# Substitutions in a nanobody designed against the mRNA interferase ChpB

The target was the mRNA interferase ChpB from Enterobacterales: MVKAKRPHKGQIWHINGDPVAGKEFKGPHYYLVVTDAQINTALGTSICVPITSGGNRARTQNVTVYLDGSSTDTGNITGCILCYQLRSLDLIARKATYSATLNEDIFEEVLSNIIDIIDPQI

The starting nanobody (numbered sequentially, not by an antibody scheme): QVQLVESGGGLVQAGGSLRLSCVVSGSSIRAYRLGWYRQAPGKQRELVAAIRPSGITDYVDSVKGRFTISKDNAKKTVYLQMNSLKPEDTADYFCNLSRKYNRPINVWGQGTQVTVSS

This is the structural model for those sequences.
């Protein structure tokens, strides 16, 4: 099947998220697409979270999800998904390129983290 | 079908320690909130400790510094390390697996009795 030209949830794309300000996540990075393809196409933007490629383990108190060689279909993307760094990004305008697809159970973990930030279960 | 089985309860002297385990079958645990609750006779079930998918933990004030919740995603197991036990900790302890959204679920174990003697 030809790779889809539109972003699908669970896909990881390489995106330059600049310009940004302050403590916002700077520079080109991998981003996980969180929103469904139908919504992404209809609105022209996708909600995404960045992946840090640094050697530092994720701070567990910052609501992060660790990625290793088993986390994606290619195994080439490692690091931590920063679940609270939500961005609405126009991937076409930013000339983003598809890279990999996140394993479904890891995507479910990311979604649970995002939901817990927005509406925590006590 | 998701099932939770607790173990590690028993009789222990005040000041002692116990480690509870809860093994989850029928699902991975990565995407769920896991909790330990307790119920003493004649009282309502209360939260003791919880661990979120992120690994963030929550504790009731009466156990802070004495109890530690942890999990092992590969073994599908959640633990409660209970130190410096007091007679007030005597209760049935229940494991819980839950998620509020995205195919919501709320499953309980059968419980394991902890009795702390003075």
């Amino acid at each position: 099947m030809v790779k889809a030209k539109r972003p699908h949830k669970g896909q990881i794309w390489h995106i330059n998220g600049d310009p940004v300000a302050g403590k916002e996540f700077k520079g080109p990075h991998y981003y996980l697409v969180v929103t469904d393809a139908q919504i992404n196409t209809a609105l022209g933007t996708s909600i995404c979270v960045p992946i840090t490629s640094g050697g530092n383990r994720a701070r567990t108190q910052n609501v992060t999800v660790y990625l290793d060689g088993s986390s994606t279909d290619t195994g080439n993307i490692t690091g931590c998904i920063l679940c609270y760094q939500l961005r609405s990004l126009d991937l076409i305008a930013r000339k983003a390129t598809y890279s990999a697809t996140l394993n479904e159970d890891i995507f479910e973990e990311v979604l649970s983290n995002i939901i817990d930030i927005i509406d925590p279960q006590i | 079908q998701v099932q939770l089985v607790e173990s590690g309860g028993g009789l222990v002297q005040a000041g002692g320690s116990l480690r509870l385990s809860c093994v989850v079958s029928g699902s991975s645990i990565r995407a769920y909130r896991l909790g330990w609750y307790r119920q003493a006779p004649g009282k309502q079930r209360e939260l003791v400790a919880a661990i979120r998918p992120s690994g963030i933990t929550d504790y009731v004030d009466s156990v802070k510094g004495r109890f530690t919740i942890s999990k092992d995603n590969a073994k599908k197991t959640v633990y409660l390390q209970m130190n410096s036990l007091k007679p007030e900790d005597t209760a049935d302890y229940f494991c819980n697996l839950s998620r509020k959204y995205n195919r919501p679920i709320n499953v309980w174990g059968q419980g394991t009795q902890v009795t702390v003697s003075s």

All structures and binding effects described here were computed, and none was measured.

## Step 1. N102R

N102, in the binder's CDR3, hydrogen-bonded to target E108 and packed against target L111. Compared with the starting design, N102R produced tighter predicted binding and became the incumbent. The arginine kept the L111 contact and formed a salt bridge with E108, which may have outweighed its proximity to the like-charged target K9. In CDR2, P53 and S54 gained backbone hydrogen bonds to target N113 and V63, respectively.

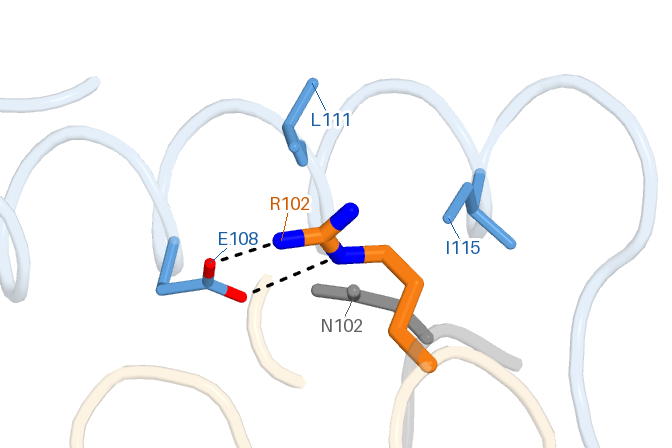
N102R beside target E108, L111 and I115, with the old side chain in gray, the new one in orange and target residues in blue. In every panel, a dashed line is a polar contact in that particular model; the text goes by what most predictions agree on, which may be fewer bonds.

## Step 2. A31H, R52K and Y101R

In the binder, A31 (CDR1) lay against target E108 and made a backbone hydrogen bond to target S112. R52 (CDR2) formed a salt bridge with target D116, while Y101 (CDR3) packed on target I115 and D119 and hydrogen-bonded to the latter. The variant showed a large loss of predicted affinity relative to the incumbent and was discarded. It could not be placed reliably on the target, so the cause remained open.

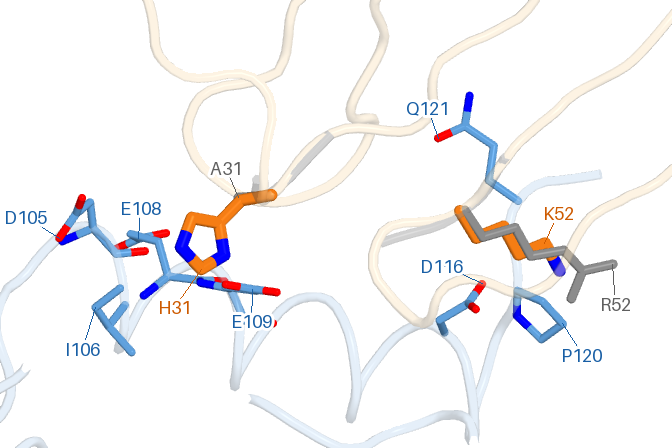
A31H and R52K laid onto the earlier design's pose, near target residues including E108, E109 and D116.

## Step 3. S98P and Y101F

Both positions lay in CDR3, where S98 hydrogen-bonded to target Q121 and Y101 contacted target I115 and D119. With these substitutions, the nanobody ended up a far weaker predicted binder and was not kept. No dependable pose emerged. Phenylalanine lacks the hydroxyl suited to bonding with D119, and proline may have distorted the loop, so either could have been responsible.

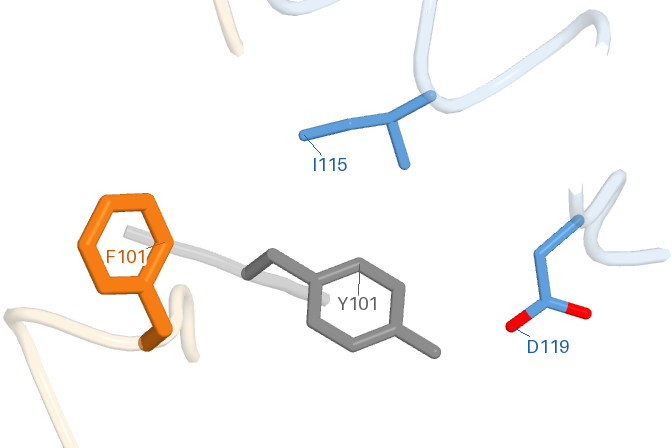
Y101F beside target I115 and D119.

## Step 4. A31V and R99I

Binder A31 touched target E108 and S112, and R99 in CDR3 formed a salt bridge with the same glutamate. The pair reduced predicted binding, and the incumbent stood. The variant's position on the target was uncertain, but an isoleucine cannot replace a salt bridge, and a branched valine may have crowded the target helix.

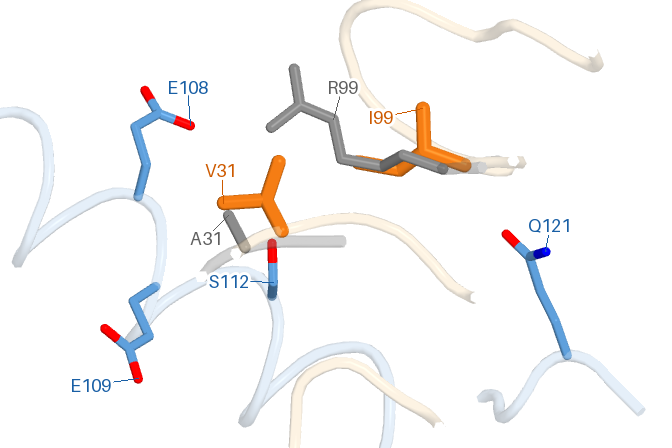
A31V and R99I with target E108, E109, S112 and Q121.

## Step 5. S54T

S54 in CDR2 made a backbone-to-backbone hydrogen bond with target V63, packed against V63 and D116, and hydrogen-bonded to D116. Compared with the incumbent, S54T produced tighter predicted binding and was carried forward. Threonine preserved all of these contacts and added packing against target N113. Its extra methyl group probably filled space between the target's loop and helix while the hydroxyl kept its partner.

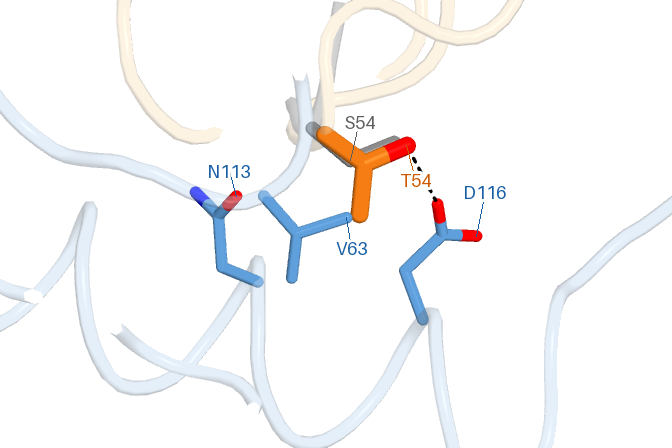
S54T among target V63, N113 and D116.

## Step 6. A31S

Binder A31 rested on target E108, with its backbone hydrogen-bonded to target S112. The binder carrying A31S showed essentially no change in predicted affinity, and the incumbent was retained. Serine made the same contacts as alanine, suggesting that its hydroxyl fitted but found no useful partner.

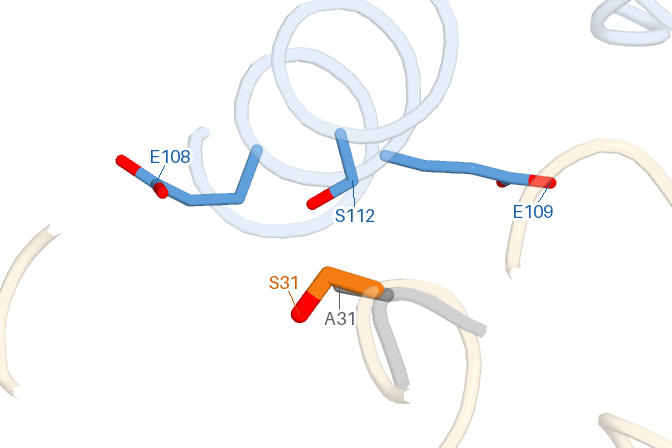
A31S next to target E108, E109 and S112.

## Step 7. D58W

D58 in CDR2 had no consistent contact with the target. With tryptophan swapped in, the nanobody was predicted to bind much like the incumbent, and the substitution was not adopted. W58 reached I122, the target's last residue. Elsewhere, binder R52 gained a salt bridge with target D116, and binder K100 lost its packing against target Q121. These changes may have offset one another.

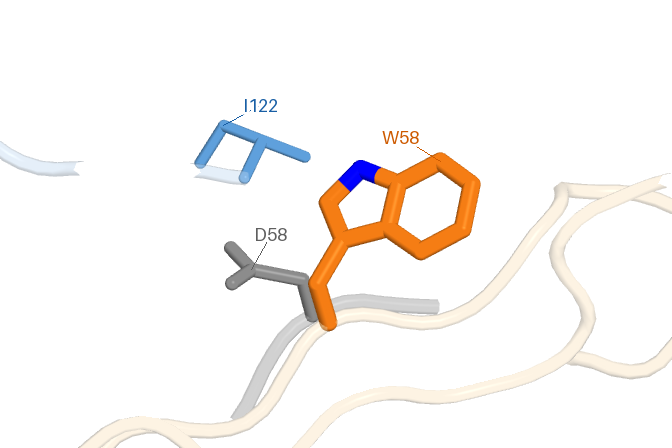
D58W near target I122.

## Step 8. R30N

R30 in CDR1 packed against target I106 and E109 and formed a salt bridge with E109. R30N did essentially nothing to predicted binding and was not kept. Asparagine lost I106 but still lay against E109 and hydrogen-bonded to it, while binder R52 gained a salt bridge with target D116. A neutral polar partner for E109 therefore appeared sufficient.

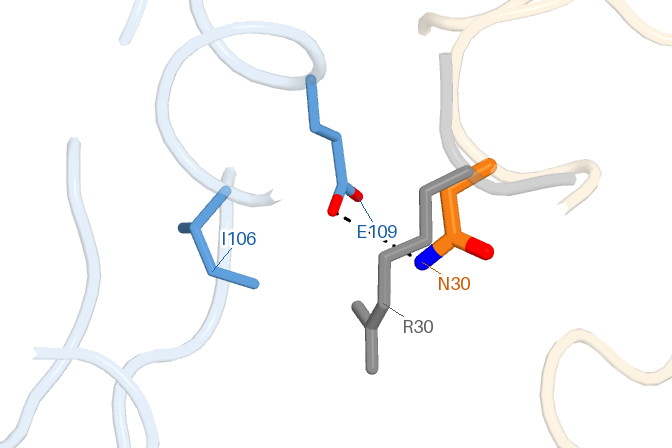
R30N beside target I106 and E109.

## Step 9. G55I, I56V and K100R

In CDR2, G55 only grazed target N62, whereas I56 packed against it. K100 in CDR3 lay against target Q121 and made a backbone hydrogen bond to it. Together, the substitutions produced looser predicted binding than the incumbent and were dropped. Neither I55 nor V56 made much contact with N62. R100 kept the Q121 packing, lost that hydrogen bond, and engaged target D119 through a salt bridge and a hydrogen bond to its backbone. Binder R102 also came close to the like-charged target K9. The new bonds apparently did not compensate, although no single substitution could be blamed.

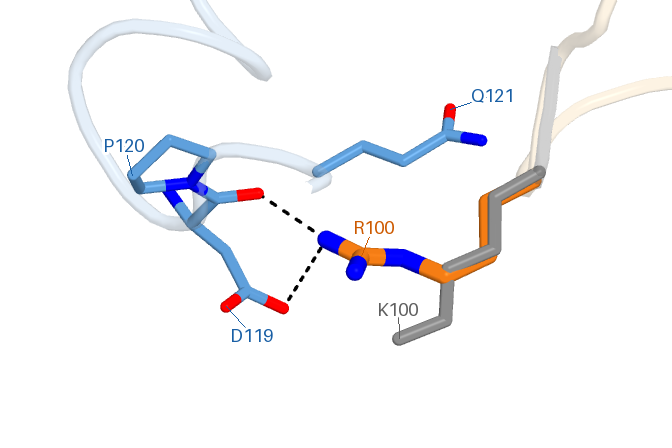
K100R with target D119, P120 and Q121.

## Step 10. R33L, G55T and S98Y

Binder R33 (CDR1) packed against target Q121 and I122, G55 scarcely reached target N62, and S98 hydrogen-bonded to Q121. The variant showed a gain in predicted affinity and became the incumbent. L33 packed on I122, as binder R52 now did too. T55 hydrogen-bonded to N62, and Y98 lay against Q121. Nonpolar packing on the target's tail and a polar partner for N62 were both plausible benefits, but this step could not separate them.

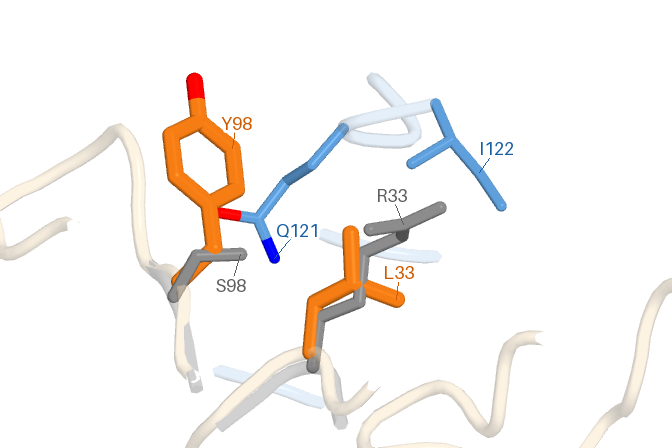
R33L and S98Y against target Q121 and I122.

## Step 11. L33E, P53K and Y101T

Binder L33 touched target I122, and Y101 contacted target I115 and D119. P53 in CDR2 packed against target S112 and made a backbone hydrogen bond to target N113. With all three replaced, the nanobody ended up a far weaker predicted binder, and the incumbent stood. The modelling found no convincing pose. A charge beside I122, a long lysine in place of a compact proline, and the loss of the aromatic ring could each have contributed.

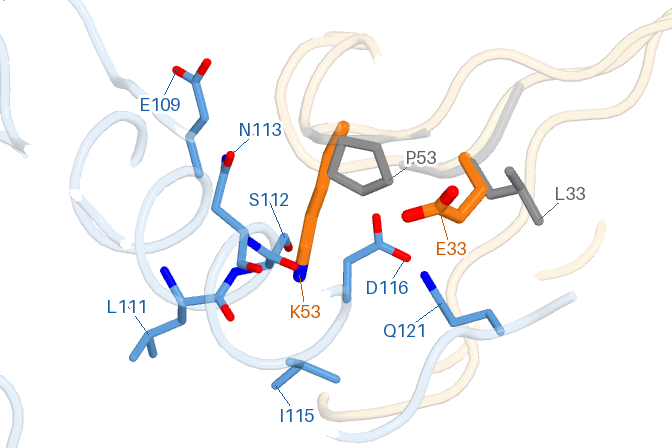
P53K and L33E laid onto the earlier design's pose, near target residues including S112, N113, D116 and Q121.

## Step 12. K100L and Y101D

These CDR3 neighbours met the end of the target chain, K100 at Q121 and Y101 at I115 and D119. Replacing them sharply reduced predicted binding, and the variant was discarded. Its binding mode was unresolved, but removing a positive charge and adding a negative one near D119 probably suited this acidic surface poorly.

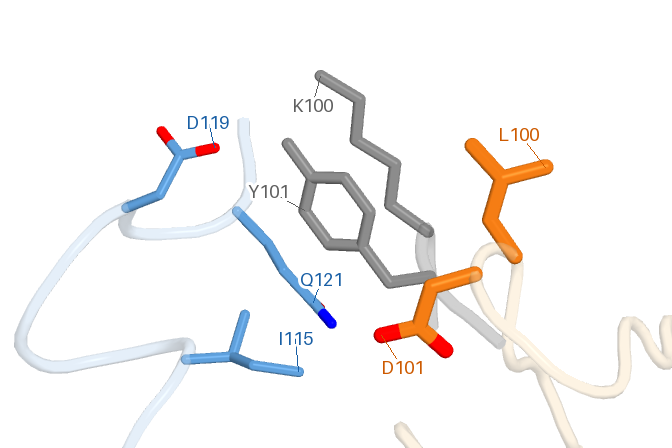
Y101D and K100L with target I115, D119 and Q121.

## Step 13. R30V and Y98R

Binder R30 contacted target I106 and formed a salt bridge with target E109, while Y98 packed against target Q121. The pair produced looser predicted binding than the incumbent and was not kept. V30 still touched E109 but, unlike the asparagine of step 8, offered it no polar group. R98 made only marginal contact with Q121. Either loss could explain the result, despite new packing of binder P53 against target D116.

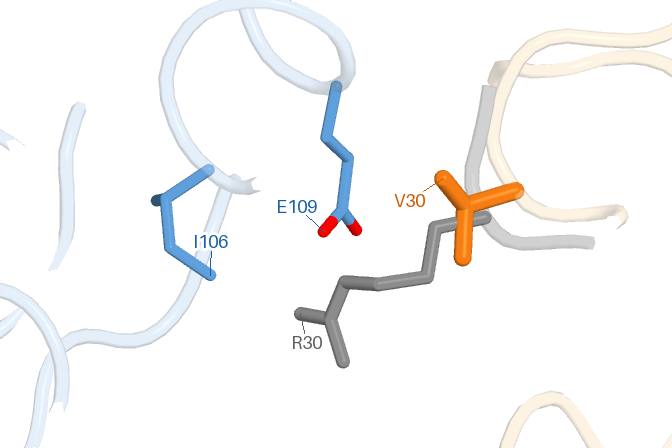
R30V beside target I106 and E109.

## Step 14. T55D and I56R

Both CDR2 residues met target N62, T55 through a hydrogen bond and I56 through packing. The binder carrying these substitutions showed a large loss of predicted affinity and was set aside. No pose could be trusted, so a poor fit of charged side chains against this target loop remained only a conjecture.

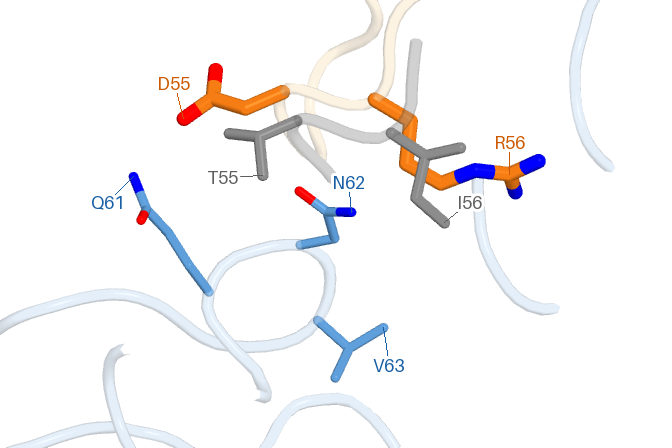
I56R and T55D near target Q61, N62 and V63.

## Step 15. L33R and T55G

Binder L33 packed on target I122, and T55 hydrogen-bonded to target N62. With both starting residues restored and Y98 left in place, the nanobody ended up a weaker predicted binder, and the incumbent was retained. R33 hydrogen-bonded to the backbone of target Q121 instead of packing on I122, and G55 hardly reached N62. This implied that L33, T55 or both had contributed to the gain in step 10.

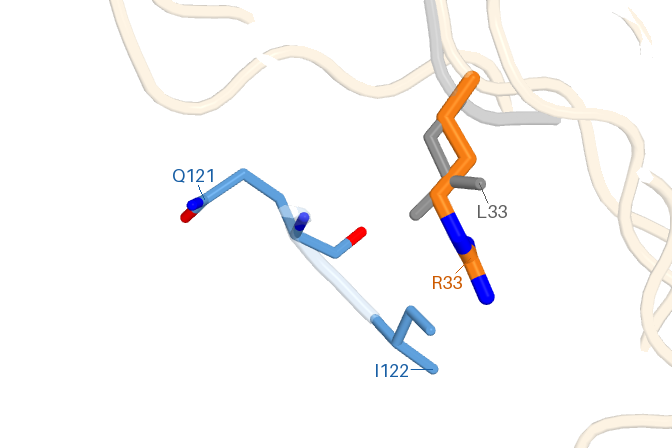
L33R beside target Q121 and I122.

## Step 16. A31S and R102N

Binder A31 contacted target E108 and S112, while R102 formed a salt bridge with E108 and packed against target L111. The two substitutions improved predicted binding and were carried forward. S31 kept the contacts of alanine. N102 retained only L111, but the adjacent binder R103 gained salt bridges with target E104 and E108. Because A31S had been neutral in step 6, this rearrangement was the likelier cause, although R102N was not tested alone. Arginine had helped in step 1, so the preference at position 102 seemed to depend on the rest of the binder.

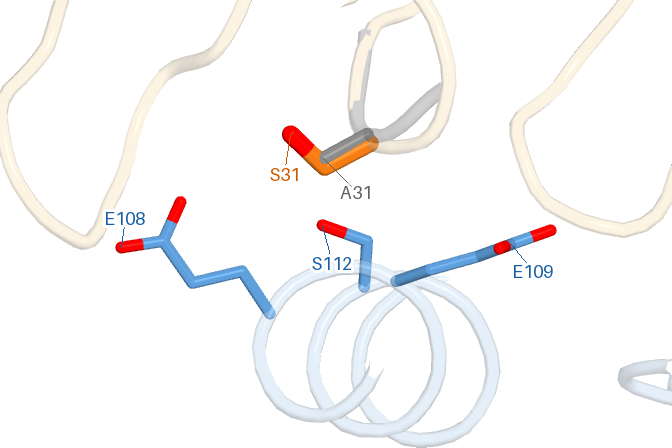
A31S with target E108, E109 and S112.

## Step 17. T54N

Binder T54 packed among target V63, N113 and D116, hydrogen-bonding to D116 and, backbone to backbone, to V63. Compared with the incumbent, T54N produced far looser predicted binding and was rejected. Asparagine lost all of these contacts and met target N62 instead, through packing and a backbone hydrogen bond. Binder R52 also lost its salt bridge and other contacts with D116, while binder D58 came to touch target I122. The larger amide probably did not fit the space that accommodated serine and threonine, displacing CDR2.

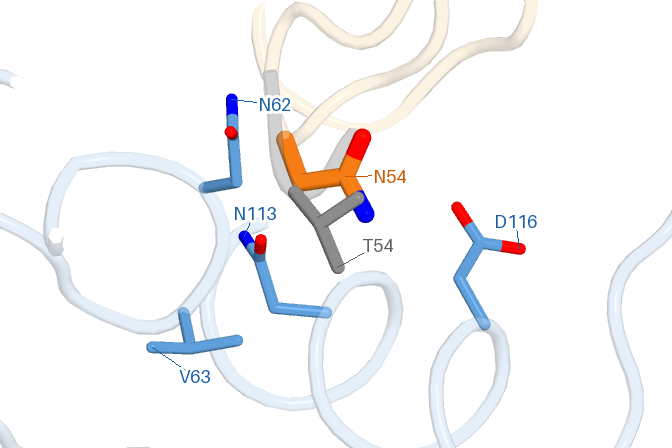
T54N with target N62, V63, N113 and D116.

## The final design and the target's preferences

The best design was the incumbent from step 16: QVQLVESGGGLVQAGGSLRLSCVVSGSSIRSYLLGWYRQAPGKQRELVAAIRPTTITDYVDSVKGRFTISKDNAKKTVYLQMNSLKPEDTADYFCNLYRKYNRPINVWGQGTQVTVSS

It differed from the start by A31S, R33L, S54T, G55T and S98Y. Its predicted binding was far better than that of the starting nanobody, and its interface was modelled with moderate confidence.

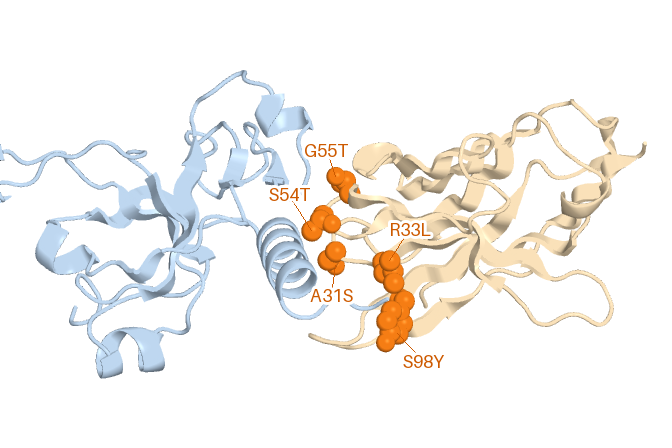
The final complex, with the target in pale blue, the binder in pale orange and the side chains that differ from the start as orange spheres.

Along the target's acidic helix, the predictions favored positive or hydrogen-bonding partners. Binder R99 and R103 paired with target E108, R103 also with E104, and R52 with D116. At binder position 30, either arginine or asparagine served target E109. Position 31 accepted alanine or serine, and position 102 packed on target L111 as arginine or asparagine, with the better choice apparently depending on context.

The clearest preference was for a small hydroxyl-bearing side chain at binder position 54, ideally threonine, between target V63, N113 and D116. Beside it, P53 lay on the helix, and T55 and I56 gave target N62 a hydrogen bond and packing. The target's tail, Q121 and I122, was covered by binder L33, Y98 and K100, while binder Y101 spanned target I115 and D119.

The predictions argued most directly against asparagine at position 54. They also disfavored every variant that replaced Y101, enlarged position 31 beyond serine or introduced an acidic side chain at the interface, although those substitutions always came with others. Finally, an added contact, such as that of binder W58 with target I122, did not necessarily improve predicted binding.